Designing a minibinder against bacterial MsrA

The target is the bacterial peptide methionine sulfoxide reductase MsrA: MCASSSSNTGIKKAGSASSAQHNSTSKKVGKAPKKQLAKTPSSIPDDATLKAKGLKRATFAAGCFWCIQPPFDKLPGVVYTFVGYAGGKKKNPTYREVAYGKTTHLESIHVIYDPKKVSYKRILEVFWTNIDPTDPKGQFVDKGPHYRSAIFYYGQQQRQLAEASKKQIASSKRFSRPIVTMIRKAGPFYMDKTYHQKYYISHPYRYKRYRRGSGRDAFIQRHWVSPVFRIK

The starting binder has 80 residues: MYELNEQNKKMFEKFYKYAKKLAKKYGFSEKIAYLAALHAALAISGIHPPEGIEEATEEEEKEIDKLFEELINYYQKNYV

Structure prediction before any mutation:
Amino acid sequence: MCASSSSNTGIKKAGSASSAQHNSTSKKVGKAPKKQLAKTPSSIPDDATLKAKGLKRATFAAGCFWCIQPPFDKLPGVVYTFVGYAGGKKKNPTYREVAYGKTTHLESIHVIYDPKKVSYKRILEVFWTNIDPTDPKGQFVDKGPHYRSAIFYYGQQQRQLAEASKKQIASSKRFSRPIVTMIRKAGPFYMDKTYHQKYYISHPYRYKRYRRGSGRDAFIQRHWVSPVFRIK
Amino acid sequence: MYELNEQNKKMFEKFYKYAKKLAKKYGFSEKIAYLAALHAALAISGIHPPEGIEEATEEEEKEIDKLFEELINYYQKNYV
């Protein structure tokens, strides 16, 4: 079970608020707030659309993109998420091209968030606390350059926060090995086909098996929760 | 299966042999043993289950999970 998906709220009950889903009236009195999952529309909004709505982007590579979508989907203030590919030069790479090392892309997540509701610093915390930042060859059982971890920054503020957070982790006593997560200027992000989006919802049994076998949850428990990591 | 290297194919065969014994013990079909072994091998290999893997009913998924957990525990005890 994914640690983020095993939170104290039952996934079964998320649908009980469906009658108010587009109204957002679920903010009223009643049962404890139900988690609102970020959406994955069929295409990624362009910069003009995001600017008009006051929304911002963040992009990360965190190993298997099936495993990183749930914690961002569940983070209040995240509006949309997309899984796909970033960091390579070839346009429109396919899953097979990336998996077989035919491109330099990394499996990645693209996050659209409302900066009035969640800070980039908080988004960075979710990223860091879901990866092994010391693995130069992949993430957990997922080995290969396309599974390496990376932060793809949009602009100087994101770069500065990413670099500061990496330095904070490196100077802590959490890890005995170097912090090797890459920090790169963001380029194009290529959304993958529908089969890969929200896999934890559409294929919950297969997702849970993959997550369980990967070792990600055990790593998070060992290194990020005792004590809980916070960016200063 | 095409994506598994030789070491992971050997691990799949060990999983399948063990999964067949477990399936016989629990009264599950050989299909369940095969799917459990396949998913275990993919998981430890870091290979996403491809879109074309045979679909399973909800009841079959629960049977697969029972075997899968024993296969992962076996793997972790003996190879990790």
């Amino acid at each position: 079970m994914c640690a983020s998906s095993s939170s104290n709220t039952g996934i079964k009950k998320a649908g009980s608020a469906s009658s108010a889903q587009h109204n957002s009236t679920s903010k009223k009195v009643g049962k404890a707030p139900k988690k609102q999952l970020a959406k994955t529309p069929s295409s990624i909004p362009d910069d003009a659309t995001l600017k008009a709505k006051g929304l911002k982007r963040a992009t990360f590579a965190a190993g298997c993109f099936w495993c990183i979508q749930p914690p961002f989907d569940k983070l209040p203030g995240v509006v949309y998420t997309f899984v796909g590919y970033a960091g390579g030069k070839k346009k429109n790479p396919t899953y097979r091209e990336v998996a077989y090392g035919k491109t330099t892309h990394l499996e990645s997540i693209h996050v659209i968030y409302d900066p009035k509701k969640v800070s980039y610093k908080r988004i960075l915390e979710v990223f860091w606390t879901n990866i092994d930042p010391t693995d130069p060859k992949g993430q957990f059982v997922d080995k290969g350059p396309h599974y390496r971890s990376a932060i793809f920054y949009y602009g100087q503020q994101q770069r500065q926060l990413a670099e500061a957070s990496k330095k904070q982790i490196a100077s802590s006593k959490r890890f005995s090995r170097p912090i090797v997560t890459m920090i790169r200027k963001a380029g194009p992000f290529y959304m993958d086909k529908t089969y890969h989006q929200k896999y934890y919802i559409s294929h919950p049994y297969r997702y849970k098996r993959y997550r369980r076998g990967s070792g990600r949850d055990a790593f998070i428990q060992r290194h990020w929760v005792s004590p809980v990591f916070r960016i200063k | 299966m095409y994506e598994l290297n030789e070491q992971n194919k050997k691990m799949f065969e060990k999983f399948y042999k063990y999964a067949k014994k477990l399936a016989k013990k629990y009264g599950f079909s050989e299909k369940i043993a095969y799917l459990a072994a396949l998913h275990a091998a993919l998981a430890i290999s870091g290979i996403h289950p491809p879109e074309g893997i045979e679909e399973a009913t909800e009841e079959e998924e629960k049977e697969i999970d029972k075997l899968f957990e024993e296969l992962i525990n076996y793997y972790q005890k003996n190879y990790v």

All structures and binding effects here are computed predictions, and none is an experimental finding.

Does the Y2F/E54R/E55D variant enhance binding? In the starting binder, Y2 has no lasting target contact, E54 hydrogen-bonds through its backbone to target R206, and E55 grazes that arginine. No, predicted binding is about the same, and the start remains the current lead. R54 keeps the backbone bond, which needs no particular side chain, while D55 adds a salt bridge to R206 without net benefit.

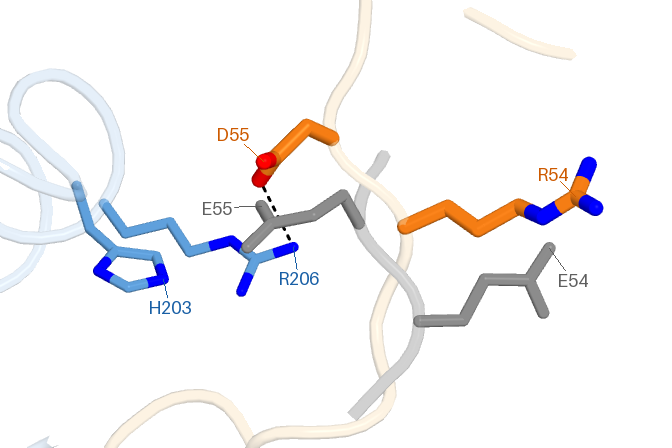
E55D and E54R near target H203 and R206, with old side chains gray, new ones orange and target residues blue. Throughout, dashed lines are the polar contacts of just the one model drawn; some don't hold up in repeat predictions, and the text doesn't count them.

What does P49V/E61K do to binding? Loop residue P49 rests on target W66 and bonds through its backbone to Y195; E61, in helix 3, lies against target Y205 and pairs with R209. The edits impair predicted binding, and the binder finds no reliable placement. Losing proline may loosen the loop, or lysine may repel R209.

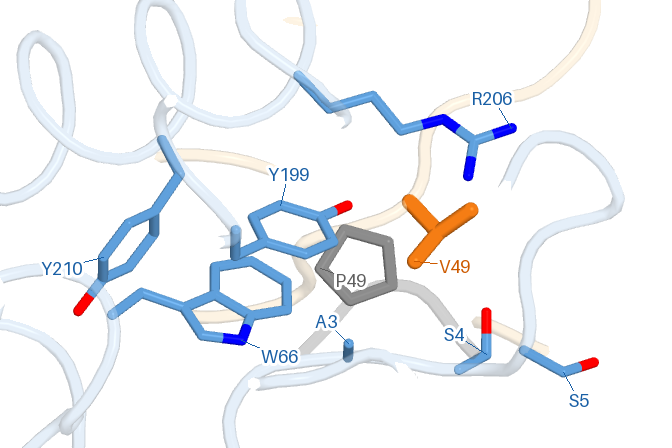
P49V with target W66, Y199, R206 and Y210.

Does I53F/E54A/Q76R retain less affinity than the current lead? Binder I53 and E54 both make backbone bonds to target R206, I53 also leans on it, and Q76 brushes target R212. No, predicted affinity is similar, so the lead stays. The backbone bonds survive a shift in pose. R76 bonds to the backbone of target G213 but approaches the like-charged R212, effects that may cancel.

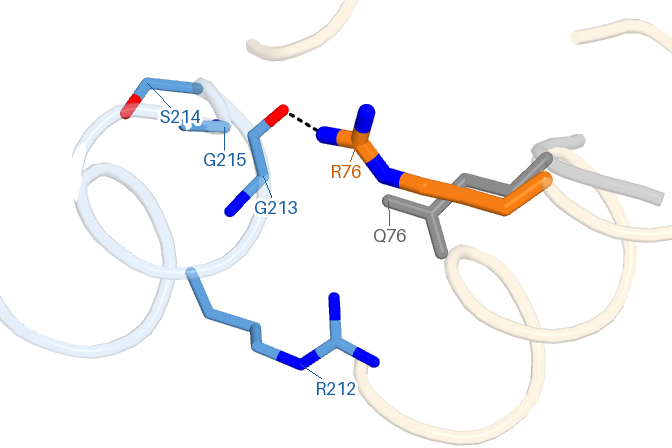
Q76R with target R212 and G213.

How does P49W/I64W compare with the current lead? These edits replace the binder's proline against target W66 and its helix 3 isoleucine against target R209. The variant falls short in predicted affinity, with no dependable pose. Either tryptophan could be too bulky. Both variants lacking P49 lose their placement, which suggests that the proline matters, though neither isolates it.

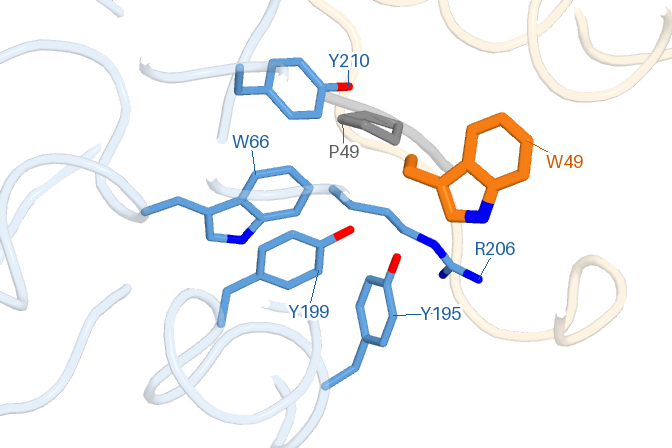
P49W with target W66, Y195 and Y199.

Does Y2F/H39E undermine what the current lead does well? Binder Y2 makes no stable contact, while H39, in helix 2, lies against target R206 and R209. No, predicted binding improves greatly, and this becomes the current lead. E39 forms salt bridges with both arginines, the pose shifts, and binder H48 gains hydrogen bonds to target Y95 and E107. A carboxylate between positive charges is the likely explanation, since F2 still makes no stable contact, but the edits are not separated.

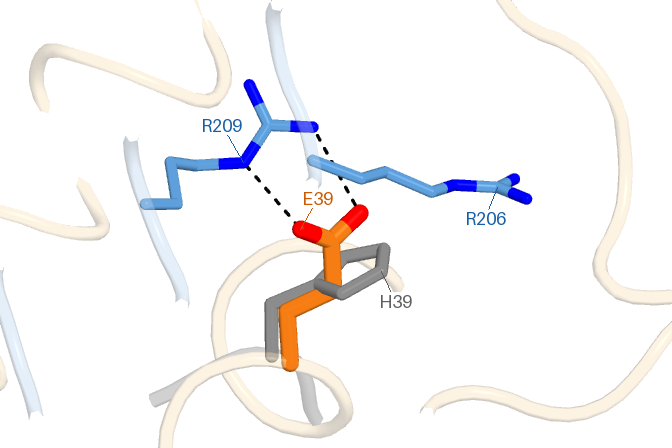
H39E with target R206 and R209.

Does E3R/P50K enhance binding? Binder E3 skims target Y100, and the backbone of P50 bonds to target Y195. No, it reduces predicted binding. R3 finds no steady partner, while K50 reaches among target F65, W66, Y95 and H196 to pair with E107. The pose moves, and the backbone bonds from position 50 to Y195 and binder G46 to target Y147 disappear. The new salt bridge may come at the cost of the loop's fit.

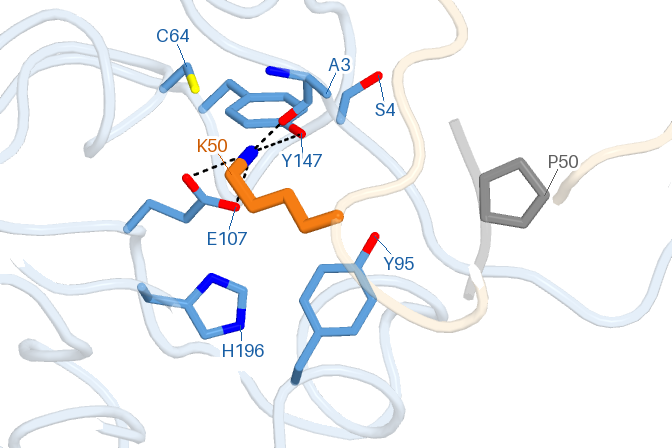
P50K with target Y95, E107 and H196, the old binder overlaid on the new pose.

What does H48K do to binding? Binder H48 sits among target C64, F65, W66 and Y95 and hydrogen-bonds to E107. The edit enhances predicted binding and joins the current lead. K48 keeps contact with F65 and W66, forms a salt bridge with E107 and bonds to target Y147. Lysine probably suits this pocket because its hydrocarbon stem can lie along the rings while its charged tip meets the acid, and from here it does so without shifting the pose.

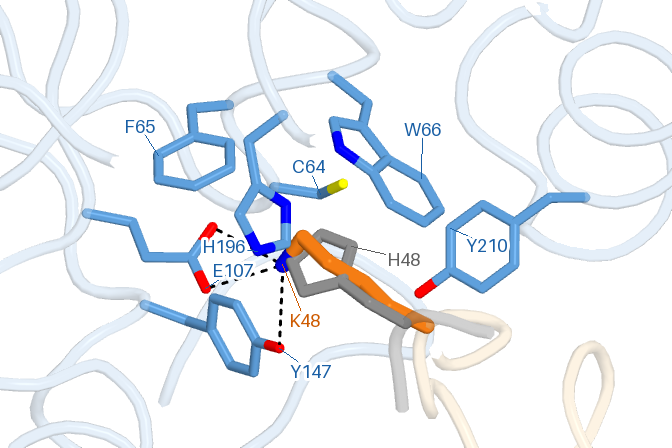
H48K with target F65, W66, E107 and Y147.

Does A43P/E54S/I72Y retain less affinity than the current lead? Binder A43, in helix 2, nestles against target Y210, E54 makes its backbone bond to R206, and I72 has no regular partner. Yes, predicted affinity is far lower. In a shifted pose, P43 meets target V141 instead, S54 only grazes R206, and Y72 touches target G213. Proline may distort the helix leading into the binding loop, although any of the edits could contribute.

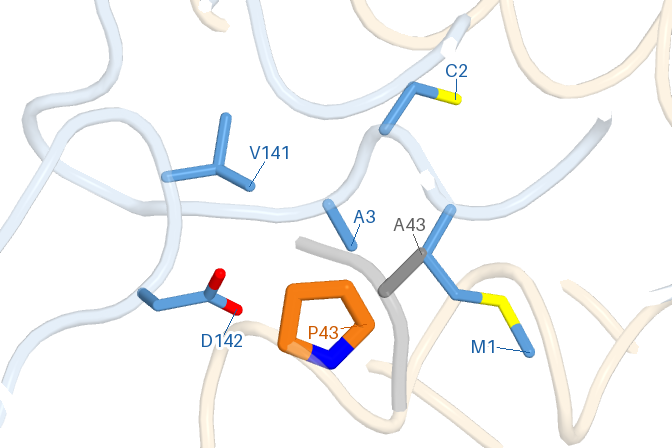
A43P with target V141 and D142, the old binder overlaid on the new pose.

How does I44V/D65S compare with the current lead? Binder I44 lightly touches target V141, and D65, in helix 3, forms a salt bridge with target R209. The variant matches the lead closely in predicted affinity and is not adopted. V44 stays at the margin, and S65 hydrogen-bonds to R209, apparently an adequate substitute for the charge pair.

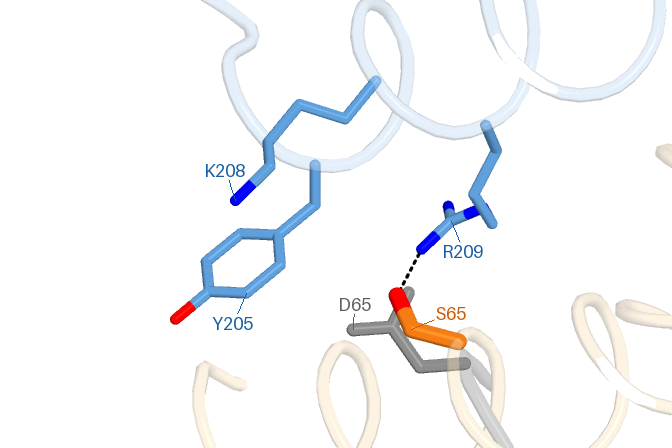
D65S with target Y205, K208 and R209.

Does Q76E undermine the current lead? Binder Q76, in helix 3, has no persistent contact in this design. No, the variant is predicted to keep pace, and the lead is unchanged. E76 pairs with target R212, while binder E3 loses its salt bridge to target R96. As arginine also made little difference here in an earlier combination, charge at position 76 seems to count for little.

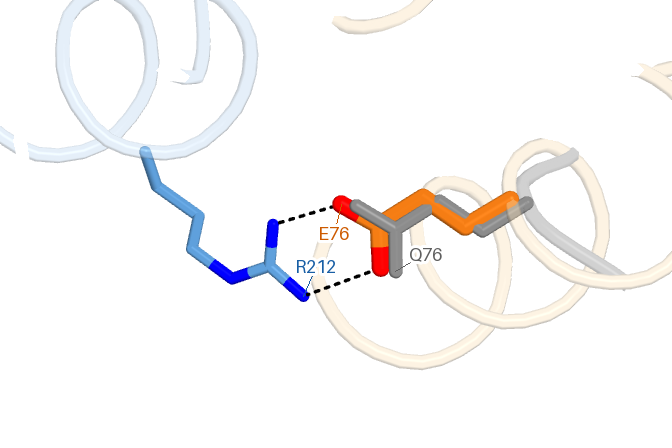
Q76E with target R212, the old binder overlaid on the new pose.

Does D65S alone enhance binding? It removes the binder aspartate that pairs with target R209. No, predicted binding is essentially unaltered, and the lead keeps D65. Serine again hydrogen-bonds to the arginine. With binder E39 and E61 already supplying negative charge to R209, this aspartate may be redundant.

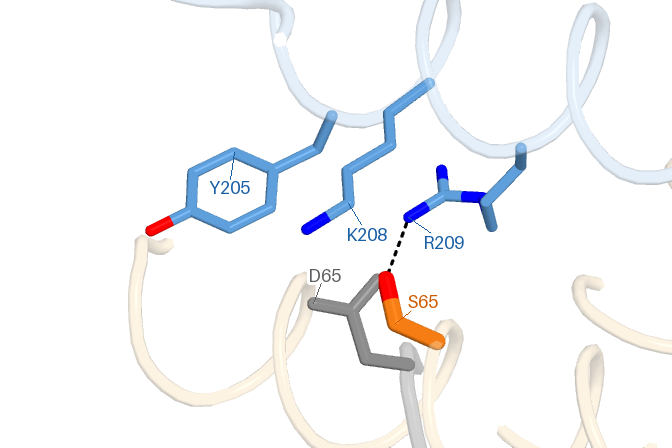
D65S on its own, with target Y205, K208 and R209.

What does E55D/E61H/D65S do to binding? Binder E55 brushes target R206, E61 lies on target Y205, and both E61 and D65 form salt bridges with R209. The combination enhances predicted binding, and all three edits enter the current lead. H61 lies against Y205 and R206 and hydrogen-bonds to R209, as does S65, while D55 has no steady contact. The histidine ring may fit this surface better, given that D65S alone changes little.

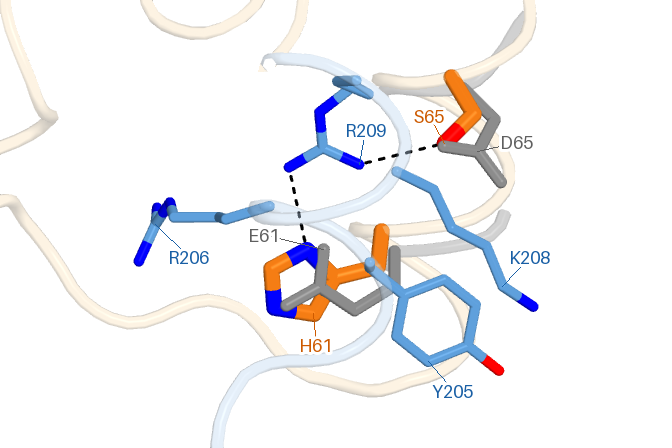
E61H and D65S with target Y205, R206 and R209.

Does the reversal H61E retain less affinity than the current lead? It takes away the binder ring that touches target Y205 and R206 and bonds to R209. Yes, predicted affinity drops, so H61 stays. Glutamate restores the salt bridge to R209 but loses contact with R206. This edit isolates position 61 and suggests that, in this setting, a polar ring's fit is worth more than another negative charge.

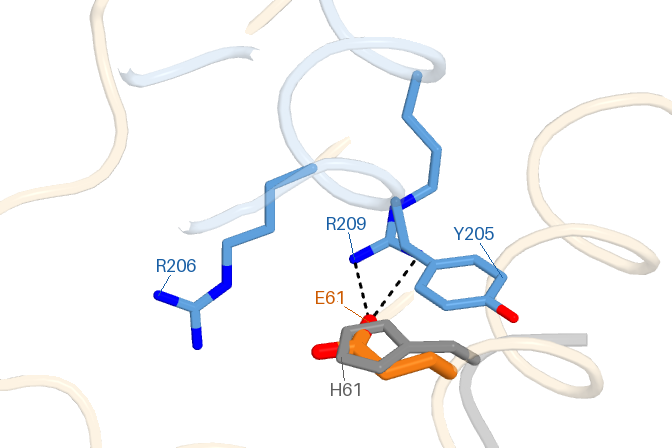
H61E with target Y205, R206 and R209.

How does E54Y/F68I compare with the current lead? Binder E54 bonds through its backbone to target R206, and F68, in helix 3, lies against target R209 and R212. The variant falls far short in predicted affinity. Y54 touches R206 and bonds to R209, I68 no longer reaches R212, and the shifted pose separates binder A43 and G46 from target Y210. Phenylalanine's flat face may suit the arginines better, or tyrosine may push the binder out of position.

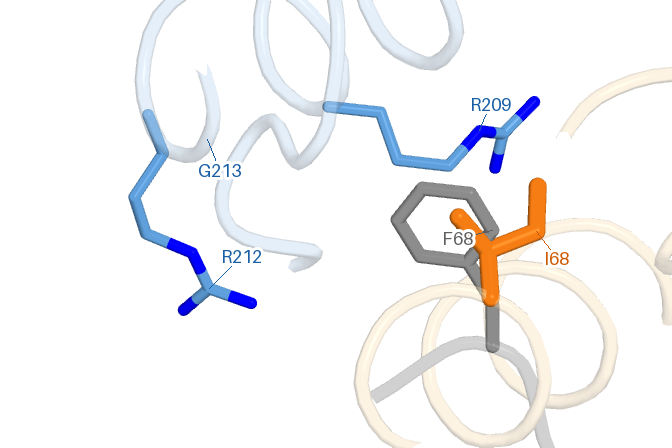
F68I with target R209, R212 and G213.

Does E51R undermine the current lead? Binder loop residue E51 forms a salt bridge with target K193, rests on target Y195 and bonds to it through the backbone. Yes, predicted binding is much weaker. R51 still touches Y195, but the salt bridge and backbone bond are gone. Reversing the charge probably turns attraction to K193 into repulsion.

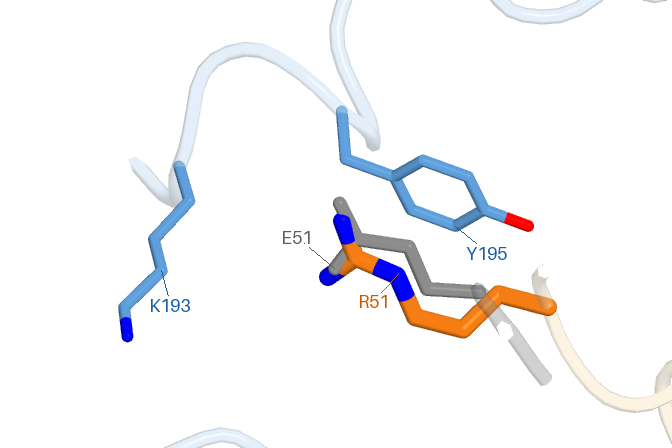
E51R with target K193 and Y195.

Does I47L enhance binding? Binder I47, next to K48 in the loop, only just reaches target Y210. No, it reduces predicted binding. L47 grazes target Y95, Y100, Y147 and Y210 without settling against any, the pose shifts, and binder G46 loses its backbone bond to Y210. Isoleucine's branching close to the backbone may help shape the loop, though the contacts do not establish this.

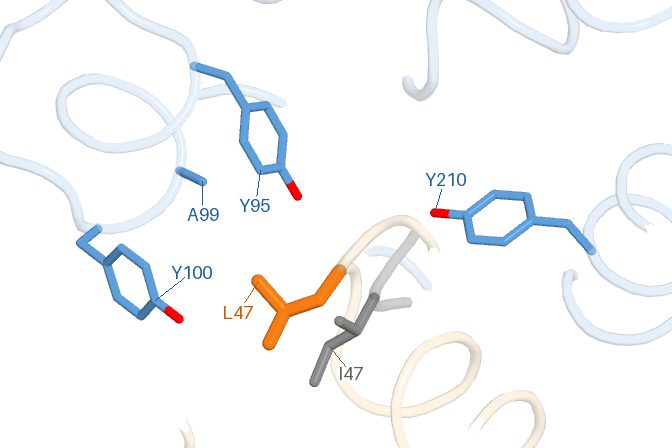
I47L with target Y95, Y100 and Y210.

What does E51R/I64L do to binding? Binder E51 engages target K193 and Y195, while I64 sits against target R209. The pair severely impairs predicted binding. L64 keeps its contact, but R51 again lacks the salt bridge, and the pose moves. E51R causes a large loss by itself, so this says little about leucine.

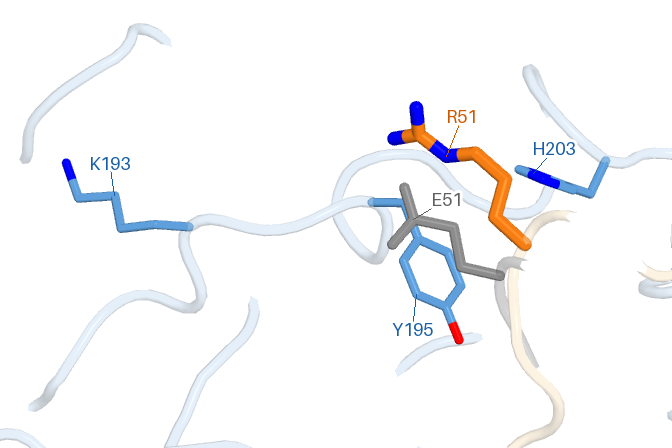
E51R with target K193, Y195 and H203.

Does L35V/I44F retain less affinity than the current lead? Both positions are in the binder's helix 2, where L35 skims target R206 and I44 skims target V141 and G213. Yes, predicted affinity is lower. V35 loses its contact, F44 presses on G213, and a shift in pose costs the loop backbone bonds to target Y210 and Y195. The larger ring may wedge the binder away, or the smaller valine may weaken the helix.

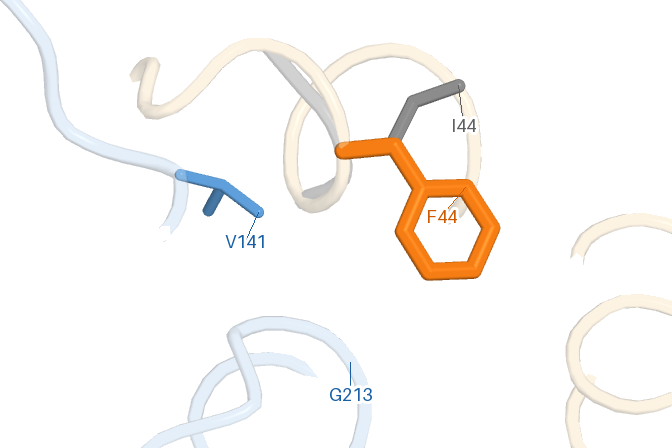
I44F with target V141 and G213.

The best design overall carries Y2F/H39E/H48K/E55D/E61H/D65S and is predicted to bind far better than the start, with a confidently modelled interface: MFELNEQNKKMFEKFYKYAKKLAKKYGFSEKIAYLAALEAALAISGIKPPEGIEDATEEEHKEISKLFEELINYYQKNYV

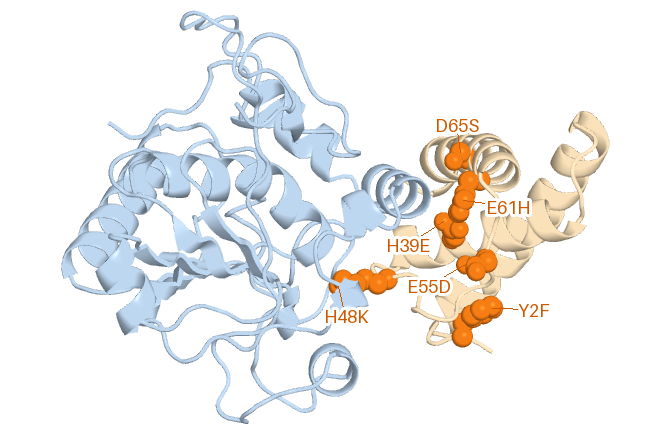
The final complex, with the target pale blue, the binder pale orange and side chains that differ from the start as orange spheres.

The predictions favor a binder that holds two parts of MsrA. At the aromatic pocket around target F65, W66 and Y95, they favor a lysine at binder position 48 that reaches target E107, and an acid at 51 facing target K193. The surrounding loop appears best left intact, with G46, I47, P49 and P50 supporting backbone bonds to target Y147, Y210 and Y195.

Along the target helix bearing Y205, R206, R209 and R212, the predictions favor glutamate at binder position 39 and histidine at 61. The best design also keeps a small A43 against target Y210, and I64 and F68 against the arginines, although these were only changed alongside other edits. Position 65 accepts aspartate or serine, and an added salt bridge from 76 brings no predicted gain.

The clearest thing to avoid is arginine at binder position 51. Replacing P49 or P50, putting proline in helix 2 and adding bulk at 44 or 64 also look risky, on evidence from combined edits. New contacts are not enough in themselves: the predictions favor those that preserve the loop's fit to the target.